# Supplementary Note: Residue-Level Analysis of a Nanobody Modelled Against a Halovivax SWIM-Type Domain

The target was a SWIM-type domain-containing protein from the archaeon Halovivax; SWIM domains are typically zinc-binding modules. The binder was a nanobody of 120 residues. No binder described here was made or assayed: the structures and the binding effects alike are computed.

Target sequence: MSATSPDNLGSCGDELAVRAATEAMIVVSKAPGMFDVYSGETAIYTVDLRQGACECPDAMYRGRECKHQIRVKQALGEESIPDGVRIDPTLARRHE

Starting design: QVQLVETGGGLVQAGGSLRLSCAASGNISSFYITGWFRQAPGKQRELVAAISSDGDTFYADSVKGRFTISRDNTKGSVYLQMNSLKPEDTAVYYCAADERSTSGGYLSYWGRGTQVTVSS

Predicted starting complex, target first:
Amino acid sequence: MSATSPDNLGSCGDELAVRAATEAMIVVSKAPGMFDVYSGETAIYTVDLRQGACECPDAMYRGRECKHQIRVKQALGEESIPDGVRIDPTLARRHE
Amino acid sequence: QVQLVETGGGLVQAGGSLRLSCAASGNISSFYITGWFRQAPGKQRELVAAISSDGDTFYADSVKGRFTISRDNTKGSVYLQMNSLKPEDTAVYYCAADERSTSGGYLSYWGRGTQVTVSS
């Protein structure tokens, strides 16, 4: 219980949203409300938006929303994509 | 409506080459992401390569240096050049593309697949 600063304002949420938008991931629809997220070359994690679940170790350990769940929401337009950072090309929208 | 069609599969000896093509019956140039996946019998489908409309690419480690994904921006067709083929490349190859032309970010359209068989 030593000197950490867990009381930072919304920075923790912003950091996760930034990682979700900037890290290399390929999102593929699997079933209604369910997506496979290809992270790196061999990792595939199923995201279930209806249950708020992800198969990744981070989601299983923390019991809260992981970057893969946020990435899926960003791809669906259900979560904002951060400004001022380089967005992963597979998430970026076509400029009109 | 939109249908993706893969062509270019077939039987080839190890060390040989094939070029796969992915075309859409609609306007594929409106897709942000197109990817190639493969699935061998009894195995999980795996990502092989992907390309964005801006030309950024992704490759699985198992194919880096041997496969090249490319896009014809005029036609919107996407190609997978497969060189130095190995028996372990044997699979049904599928192309997939995102559903939304203005807000892409996930792949939801799939082709029917084309068989690639590499004999030793």
């Amino acid at each position: 219980m030593s000197a950490t600063s867990p009381d930072n304002l919304g920075s923790c949420g912003d950091e996760l949203a930034v990682r979700a938008a900037t890290e290399a991931m390929i999102v593929v629809s699997k079933a209604p409300g369910m997506f496979d997220v290809y992270s790196g070359e061999t990792a595939i994690y199923t995201v279930d938006l209806r249950q708020g679940a992800c198969e990744c170790p981070d989601a299983m350990y923390r019991g809260r929303e992981c970057k893969h769940q946020i990435r899926v929401k960003q791809a669906l337009g259900e979560e904002s994509i951060p400004d001022g950072v380089r967005i992963d090309p597979t998430l970026a929208r076509r400029h009109e | 409506q939109v249908q993706l069609v893969e062509t270019g599969g077939g039987l080839v000896q190890a060390g040989g080459s094939l070029r796969l093509s992915c075309a859409a019956s609609g306007n594929i140039s409106s897709f942000y992401i197109t990817g190639w996946f493969r699935q061998a019998p009894g195995k999980q489908r795996e990502l092989v390569a992907a390309i964005s409309s801006d030309g950024d690419t992704f490759y699985a480690d198992s194919v880096k240096g041997r496969f090249t994904i490319s896009r014809d921006n005029t036609k919107g067709s996407v190609y997978l050049q497969m060189n130095s083929l190995k028996p372990e490349d044997t699979a049904v190859y599928y192309c997939a593309a995102d559903e939304r032309s203005t807000s892409g970010g996930y792949l939801s359209y799939w082709g029917r697949g084309t068989q690639v068989t590499v004999s030793s």

Residues are numbered sequentially along each chain, not by an antibody scheme. In the starting model, the binder's CDR3 ran beside a target strand. Binder Tyr106 lay over a largely nonpolar patch formed by target Val27, Ser29, Phe35, Ala75 and Leu76. Its neighbor Leu107 covered target Ile26 and Val28 and paired backbone to backbone with Val27 and Ser29. In CDR1, Tyr32 rested on target Ala92 and Arg93, and Ile33 on Thr90. In CDR2, Asp56 met target Pro89, while Phe58 lay against Gly40 and Glu41. Framework residues Phe37, Leu47 and Trp110 added nonpolar contacts, and Lys64 formed a salt bridge with target Glu41. Binder Asp61 sat close to that same glutamate, an unfavorable pairing of like charges.

## 1. Tyr106Phe

The first variant carried Tyr106Phe in CDR3. The tyrosine had covered target Val27, Ser29, Phe35, Ala75 and Leu76. With the replacement introduced, the complex was predicted to be weaker, and the starting design remained the current lead. The phenylalanine could not be placed reliably, so the contacts do not explain the loss. The two side chains differ only by a hydroxyl, whose absence may have mattered beside Ser29.

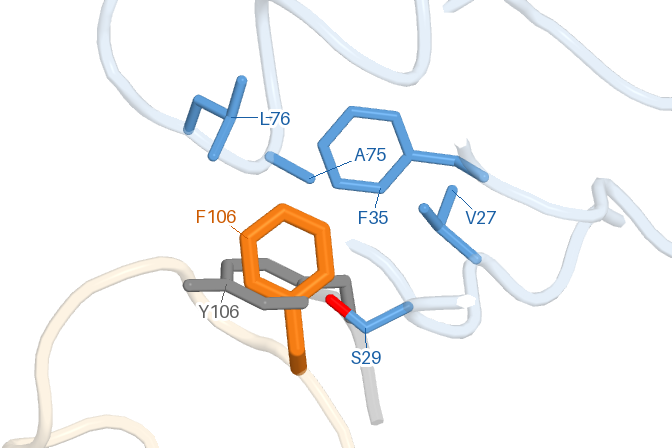
Close-up of Tyr106Phe, with the old side chain in gray, the new one in orange, and target residues Val27, Ser29, Phe35, Ala75 and Leu76 in blue. Here and below, any dashes link polar atoms that lie close in one sampled model; the text goes by what most predictions agree on, which may be fewer bonds.

## 2. Arg100Val

The next variant carried Arg100Val, also in CDR3. The arginine had made no lasting contact with the target. As long as the replacement was included, the binder was expected to track the current lead closely, and the lead was kept. Val100 made no lasting contact either. Elsewhere, binder Ser103 gained a hydrogen bond to the backbone of target Ala75, while the Lys64 salt bridge with Glu41 disappeared. A position this detached from the target probably has little direct influence.

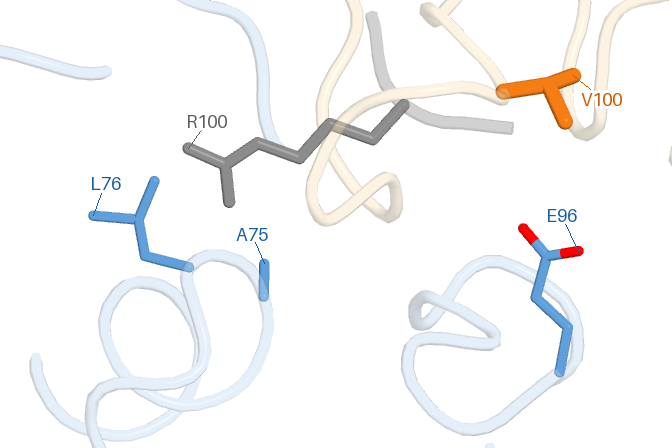
Close-up of Arg100Val near target residues Ala75, Leu76 and Glu96.

## 3. Phe58Arg

This variant carried Phe58Arg in CDR2, where the phenylalanine had rested on target Gly40 and Glu41. Entry type: variant. Change: Phe58Arg. Verdict: predicted to be stabilizing for binding. It became the current lead. The modelled contacts were modest: Arg58 only grazed target Ala24, Met25 and Ile26, and the salt bridge from Lys64 to Glu41 was lost. They do not account for the gain, although a positive charge plausibly suits a region containing acidic Glu41.

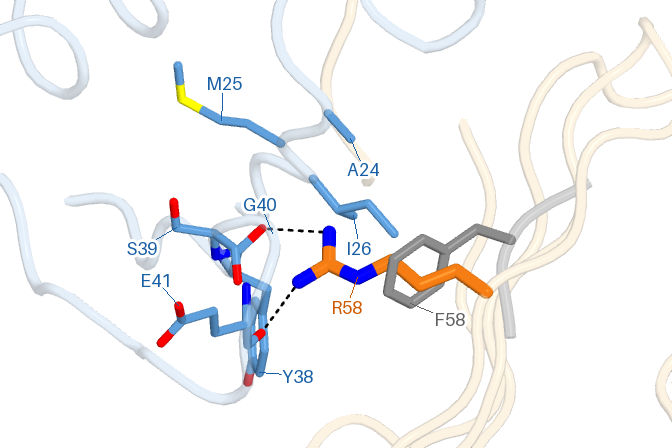
Close-up of Phe58Arg with target residues Ala24, Met25, Ile26, Tyr38, Ser39, Gly40 and Glu41.

## 4. Arg58Asn

The same position was then changed by Arg58Asn, replacing the arginine that lightly touched target Ala24, Met25 and Ile26. As far as binding the target went, the replacement was predicted to be detrimental, and Arg58 stayed in the current lead. Asn58 kept only a slight contact with Ala24. Asparagine is shorter and uncharged, so the loss likely reflects reduced reach, missing positive charge, or both.

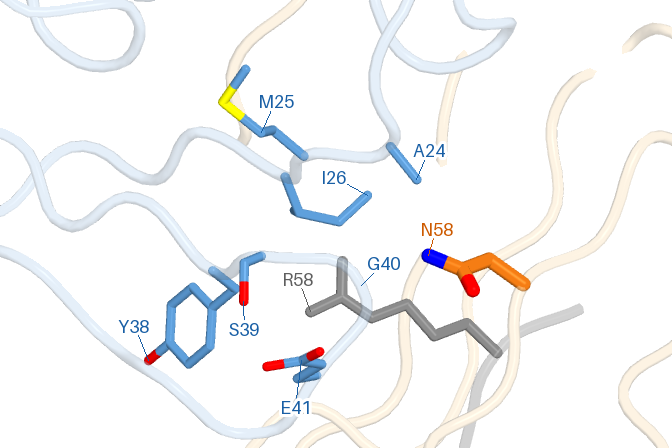
Close-up of Arg58Asn with target residues Ala24, Met25, Ile26, Tyr38, Ser39, Gly40 and Glu41.

## 5. Tyr106Arg and Leu107Gln

Two adjacent CDR3 replacements came together here, Tyr106Arg and Leu107Gln. Tyr106 had covered the patch around target Phe35 and Leu76; Leu107 had packed against Ile26 and Val28 while its backbone bonded to Val27 and Ser29. If tested, the pair was expected to come out far behind the current lead, which was retained. Neither new side chain was placed reliably. A charged and a polar group probably fit poorly against this mostly nonpolar surface, but their separate effects are unknown.

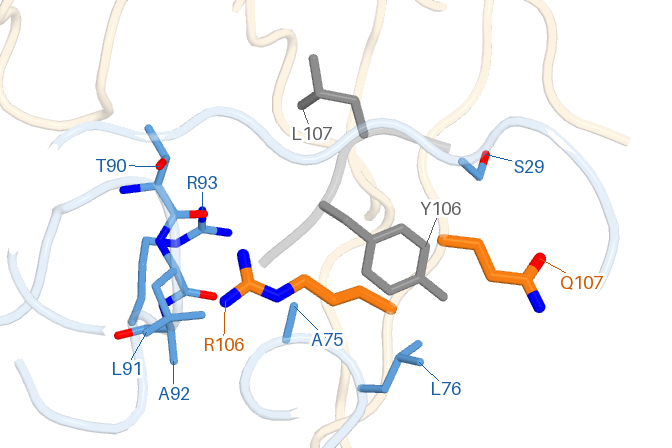
Close-up of Tyr106Arg and Leu107Gln, laid onto the earlier design's pose, with target residues Ser29, Ala75, Leu76, Thr90, Leu91, Ala92 and Arg93.

## 6. Thr102Tyr

This variant carried Thr102Tyr in CDR3, where the threonine had only brushed target Arg94. When the replacement was introduced, the complex was predicted to be no different, and the current lead stood. Tyr102 also merely brushed Arg94. The larger aromatic ring evidently found no substantial new surface in the model, which fits the flat outcome.

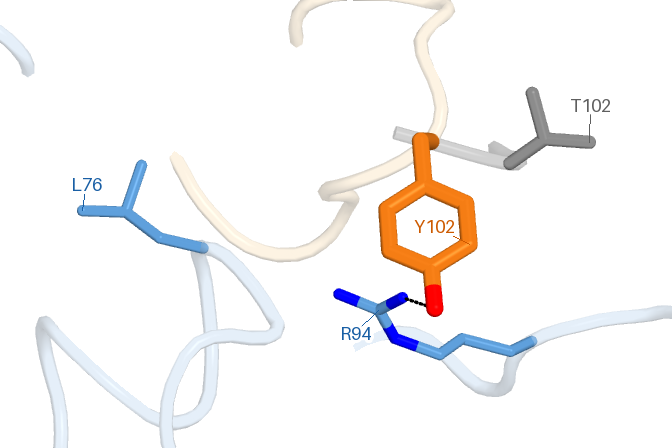
Close-up of Thr102Tyr, with the old binder laid onto the new pose, near target residues Leu76 and Arg94.

## 7. Gly104Tyr

Next came Gly104Tyr, at a CDR3 glycine that had lightly touched target Ala75. As long as the tyrosine was included, the binder was predicted to track the current lead closely, so the lead did not change. Tyr104 packed against Ala75 and Leu76, and binder Tyr32 gained contact with Arg94 and a hydrogen bond to the backbone of Ala92. The contacts do not show why these additions brought no predicted gain.

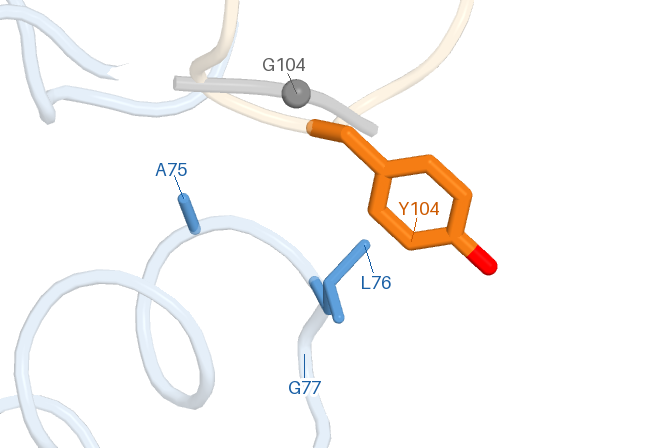
Close-up of Gly104Tyr with target residues Ala75, Leu76 and Gly77.

## 8. Tyr106Val

Position 106 was revisited with Tyr106Val. The tyrosine still covered target Val27, Ser29, Phe35, Ala75 and Leu76. Entry type: variant. Change: Tyr106Val. Verdict: predicted to be strongly stabilizing for binding. It became the current lead. Val106 kept all five contacts, although Leu107 lost one backbone hydrogen bond to Ser29 and binder Arg100 came close to like-charged Arg94. A compact nonpolar side chain probably suits this patch better than a large ring, but the contacts alone do not explain so large a gain.

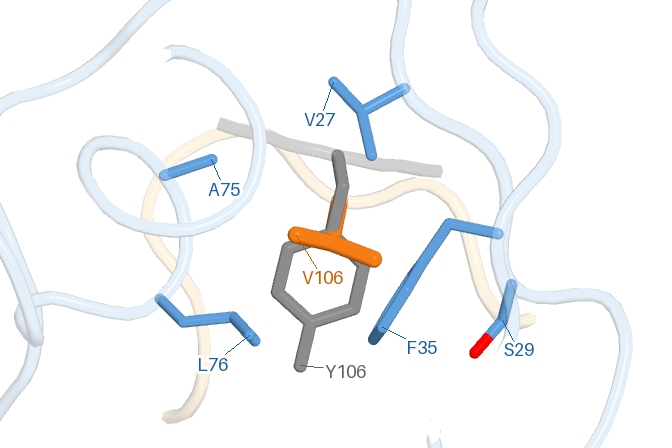
Close-up of Tyr106Val with target residues Val27, Ser29, Phe35, Ala75 and Leu76.

## 9. Ser52Tyr, Arg58Leu, Gly104Met and Gly105Ile

This variant combined Ser52Tyr and Arg58Leu in CDR2 with Gly104Met and Gly105Ile in CDR3. Ser52 had grazed target Pro89. Arg58 now packed on Ala24 and formed a salt bridge with Asp88. Gly104 made backbone-to-backbone hydrogen bonds with Ala75 and Ala92, and Gly105 lightly touched that region. As far as binding went, the set was predicted to be highly detrimental, and the current lead was kept. None of the new side chains was placed reliably. Loss of the arginine's charge and added bulk at the glycines may both have contributed; the effects cannot be separated.

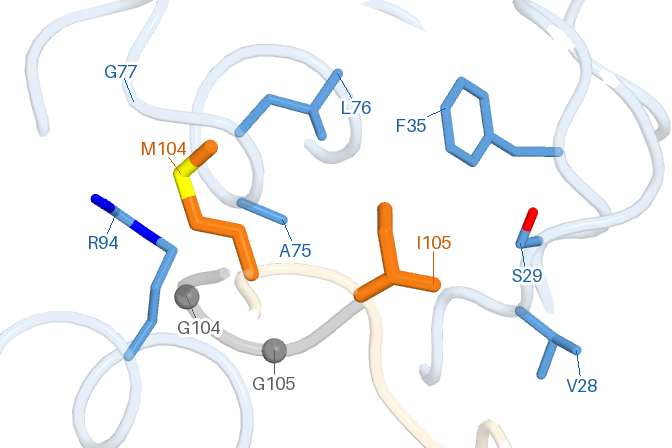
Close-up of Gly104Met and Gly105Ile with target residues Val28, Ser29, Phe35, Ala75, Leu76, Gly77 and Arg94.

## 10. Arg100Tyr, Ser103Ala, Gly104Trp and Val106Trp

Four CDR3 replacements were combined: Arg100Tyr, Ser103Ala, Gly104Trp and Val106Trp. Arg100 had lain against like-charged target Arg94, Ser103 had touched Ala75 and Arg94 lightly, Gly104 had bonded through its backbone to Ala75 and Ala92, and Val106 had filled the patch around Phe35. If tested, the variant was expected to come out far behind the current lead, which was retained. No new side chain had a dependable position. Two bulky tryptophans probably crowded the closely packed loop, though no single replacement can be blamed.

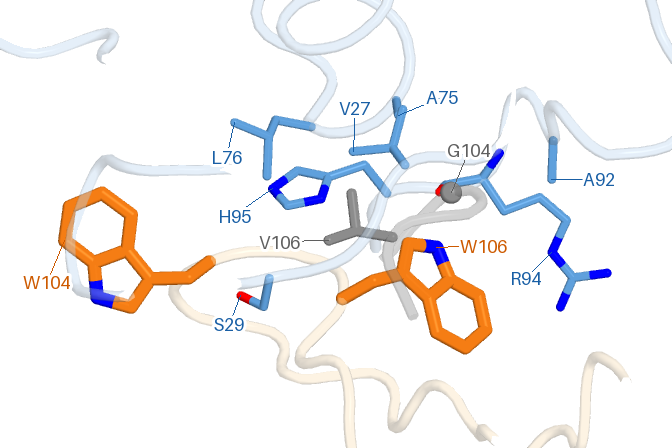
Close-up of Val106Trp and Gly104Trp, laid onto the earlier design's pose, with target residues Val27, Ser29, Ala75, Leu76, Ala92, Arg94 and His95.

## 11. Thr102Ile

This variant carried Thr102Ile, at a residue with no lasting target contact in the current lead. When it was introduced, the complex was predicted to be no different, and the lead was unchanged. The backbone of Ile102 formed a hydrogen bond to target Arg94, and Arg100 no longer sat near that like charge. Neither shift brought a predicted benefit, so the side chain at 102 appears to matter little.

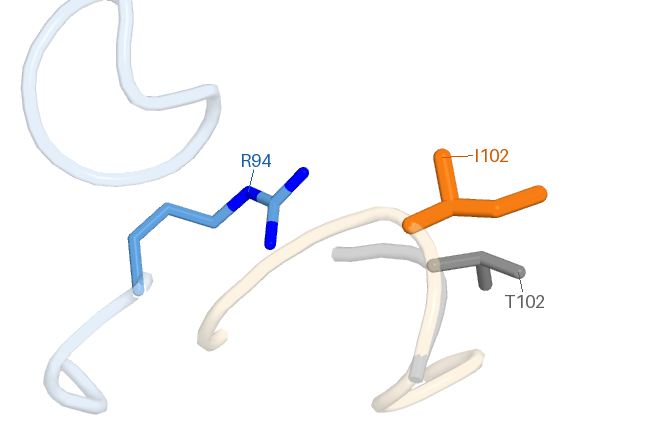
Close-up of Thr102Ile with target residue Arg94.

## 12. Ser53Arg and Gly104Pro

Here Ser53Arg in CDR2 was paired with Gly104Pro in CDR3. Ser53 had no lasting contact, whereas Gly104 bonded through its backbone to target Ala75 and Ala92. As long as both replacements were included, the binder was predicted to outbind the current lead, and the pair was carried forward. Arg53 still made no lasting contact. Pro104 gave up the backbone bonds but packed on Ala92 and Arg94, while the backbones of Asp61 and Thr102 gained hydrogen bonds to Glu41 and Arg94. Proline's compact nonpolar surface may have helped, but the two replacements were not separated.

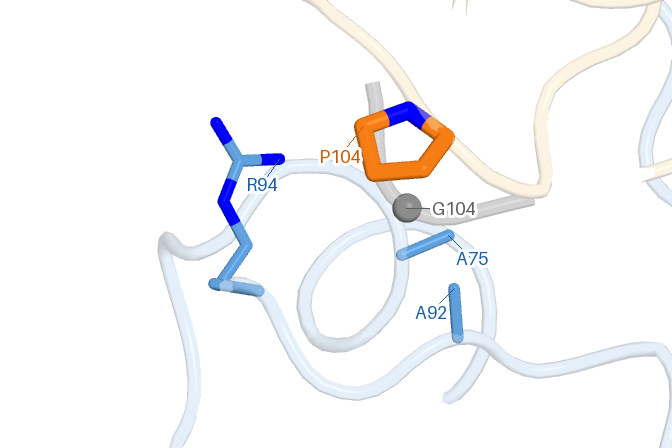
Close-up of Gly104Pro with target residues Ala75, Ala92 and Arg94.

## 13. Tyr32Trp, Thr102Ile, Ser103Asn and Leu107Val

This variant combined Tyr32Trp in CDR1 with Thr102Ile, Ser103Asn and Leu107Val in CDR3. Tyr32 had packed on target Ala92 and hydrogen-bonded to the backbone of Pro89. Thr102 bonded to Arg94 through its backbone, Ser103 brushed Leu76 and Arg94, and Leu107 covered Ile26 and Val28. Entry type: variant. Change: all four replacements. Verdict: predicted to be destabilizing for binding. The current lead was kept. Trp32 held no lasting contact, and Val107 kept its backbone pairing and Val28 but lost Ile26. Tryptophan lacks tyrosine's hydroxyl, and valine is smaller than leucine; either could have contributed.

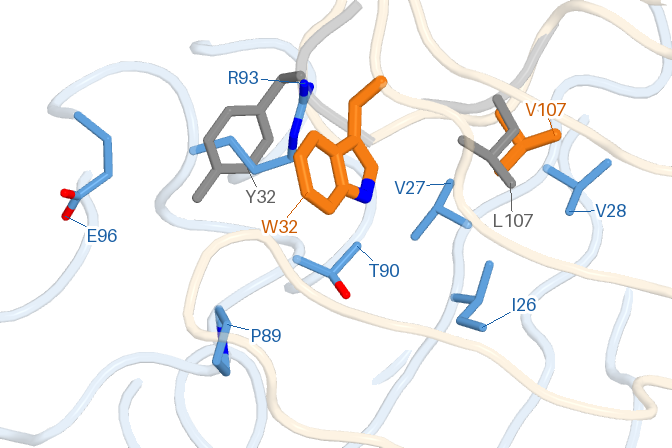
Close-up of Leu107Val and Tyr32Trp with target residues Ile26, Val27, Val28, Pro89, Thr90, Arg93 and Glu96.

## 14. Ile33Leu, Ser52Thr, Asp54Tyr and Ser108Ala

Four replacements were introduced together: Ile33Leu in CDR1, Ser52Thr and Asp54Tyr in CDR2, and Ser108Ala in CDR3. Ile33 had packed on target Thr90, Ser52 had grazed Pro89, Asp54 had no lasting contact, and Ser108 had lightly touched Ser29. As far as binding went, the set was predicted to be beneficial and became the current lead. Leu33 and Ala108 kept their predecessors' contacts, Tyr54 remained detached, and Thr52 packed on Pro89. Threonine's extra methyl group may have helped there, but the credit cannot be divided.

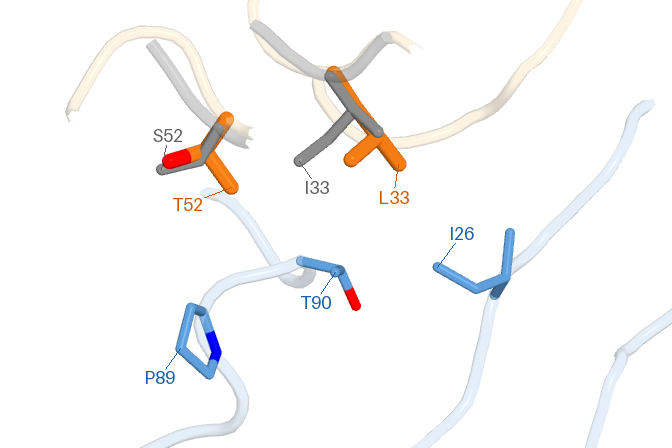
Close-up of Ile33Leu and Ser52Thr with target residues Ile26, Pro89 and Thr90.

## 15. Thr102Ala

This variant carried Thr102Ala, at a residue whose backbone had hydrogen-bonded to target Arg94. If tested, it was expected to come out level with the current lead, which was retained. Ala102 made no lasting contact. The lost backbone bond therefore appears to contribute little to the prediction.

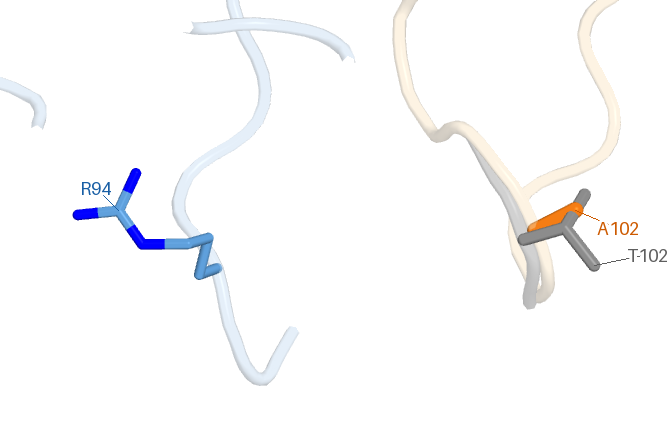
Close-up of Thr102Ala with target residue Arg94.

## 16. Pro104Phe and Gly105Trp

Two neighboring CDR3 residues changed here, through Pro104Phe and Gly105Trp. Pro104 had packed on target Ala92, and Gly105 had lightly touched Val27, Thr90 and Ala92. When the pair was introduced, the complex was predicted to be much weaker, and the current lead stood. Phe104 packed on Ala75 and Gly77, while Trp105 made broad contact with Thr90 through Arg93. Yet Tyr32 lost its packing on Thr90 and Ala92, and Arg58 lost its salt bridge with Asp88. The added aromatic bulk probably cost more than its new contacts returned.

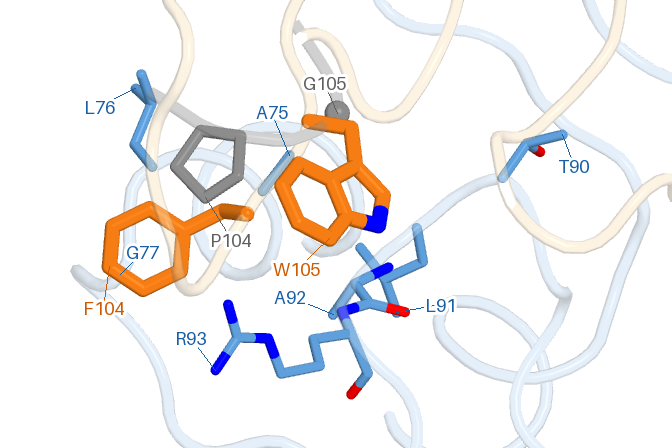
Close-up of Pro104Phe and Gly105Trp with target residues Ala75, Leu76, Gly77, Thr90, Leu91, Ala92 and Arg93.

## 17. Ser103Asn

This variant carried Ser103Asn alone, at a CDR3 serine that had brushed target Leu76 and Arg94. As long as it was included, the binder was predicted to track the current lead closely, and the lead was unchanged. Asn103 packed more firmly on Leu76. A polar side chain against a nonpolar leucine probably offers little advantage.

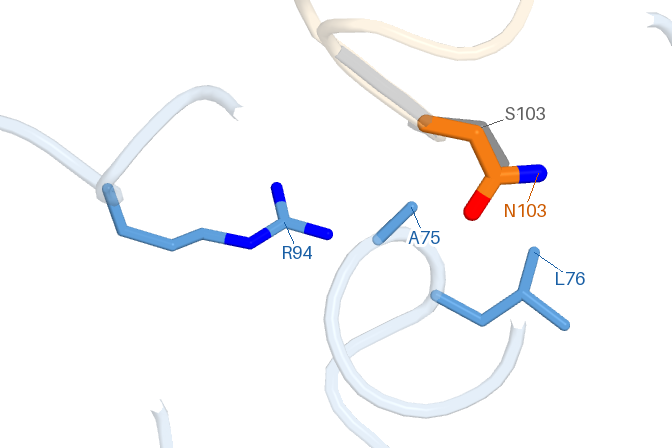
Close-up of Ser103Asn with target residues Ala75, Leu76 and Arg94.

## 18. Arg58Tyr, Arg100Tyr, Ser103Ala and Pro104Gly

This variant combined Arg58Tyr in CDR2 with Arg100Tyr, Ser103Ala and Pro104Gly in CDR3. Arg58 had packed on target Ala24 and paired with Asp88, Arg100 had no lasting contact, Ser103 had brushed Leu76 and Arg94, and Pro104 had packed on Ala92. Entry type: variant. Change: all four replacements. Verdict: predicted to be destabilizing for binding. The current lead was retained. Tyr58 hydrogen-bonded to the backbone of Gly40, Tyr100 contacted His95, and Gly104 only grazed Ala75 and Ala92. Losing the charge pairing with Asp88 may have outweighed these gains, though the replacements were not isolated.

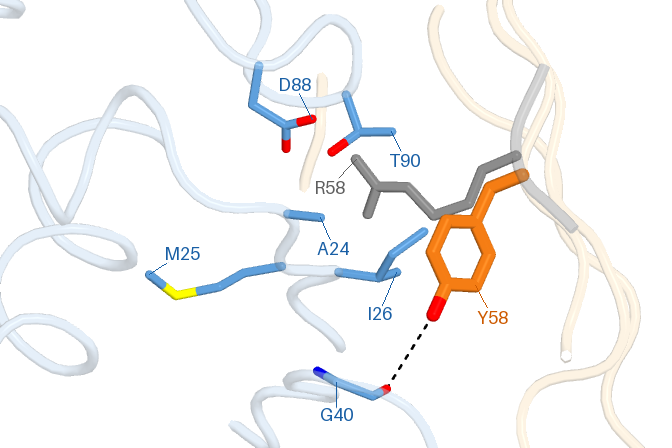
Close-up of Arg58Tyr with target residues Ala24, Met25, Ile26, Gly40, Asp88 and Thr90.

## Final design

The best predicted design was the variant with Ile33Leu, Ser52Thr, Asp54Tyr and Ser108Ala, which also carried Phe58Arg, Tyr106Val, Ser53Arg and Gly104Pro. It was predicted to bind far better than the starting design.

Final sequence: QVQLVETGGGLVQAGGSLRLSCAASGNISSFYLTGWFRQAPGKQRELVAAITRYGDTRYADSVKGRFTISRDNTKGSVYLQMNSLKPEDTAVYYCAADERSTSPGVLAYWGRGTQVTVSS

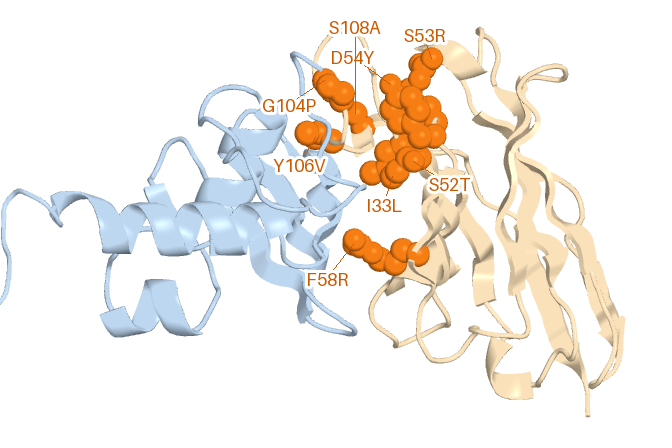
The whole final complex, with the target in pale blue, the binder in pale orange, and the side chains that differ from the start as orange spheres.

## What this target wants from a binder

The predictions favor a compact nonpolar side chain at binder position 106, facing target Val27, Ser29, Phe35 and Ala75. Valine did far better than tyrosine, phenylalanine alone did worse than tyrosine, and arginine and tryptophan appeared only in combinations that fell far behind. At 107, leucine covers Ile26 and Val28 while its backbone pairs with the strand; valine and glutamine appeared only in weaker combinations, so the preference for leucine is tentative.

At 58, the predictions favor arginine, which can reach Ala24 and pair with Asp88. Asparagine alone was worse, and leucine and tyrosine belonged to weaker sets. At 104, proline is favored within its combination, whereas bulky side chains there brought no gain or accompanied large losses. Glycine at 105 is best left small, since both sets that enlarged it fell far behind.

Around the target's 88–92 loop, tyrosine at 32, leucine at 33 and threonine at 52 form a compatible group, though none was isolated. Positions 102 and 103 tolerated every single replacement tried, as did 100 in the starting design, so they offer freedom more than affinity. Extra contacts alone are a poor guide: large aromatics in CDR3 could add them and still weaken the predicted complex.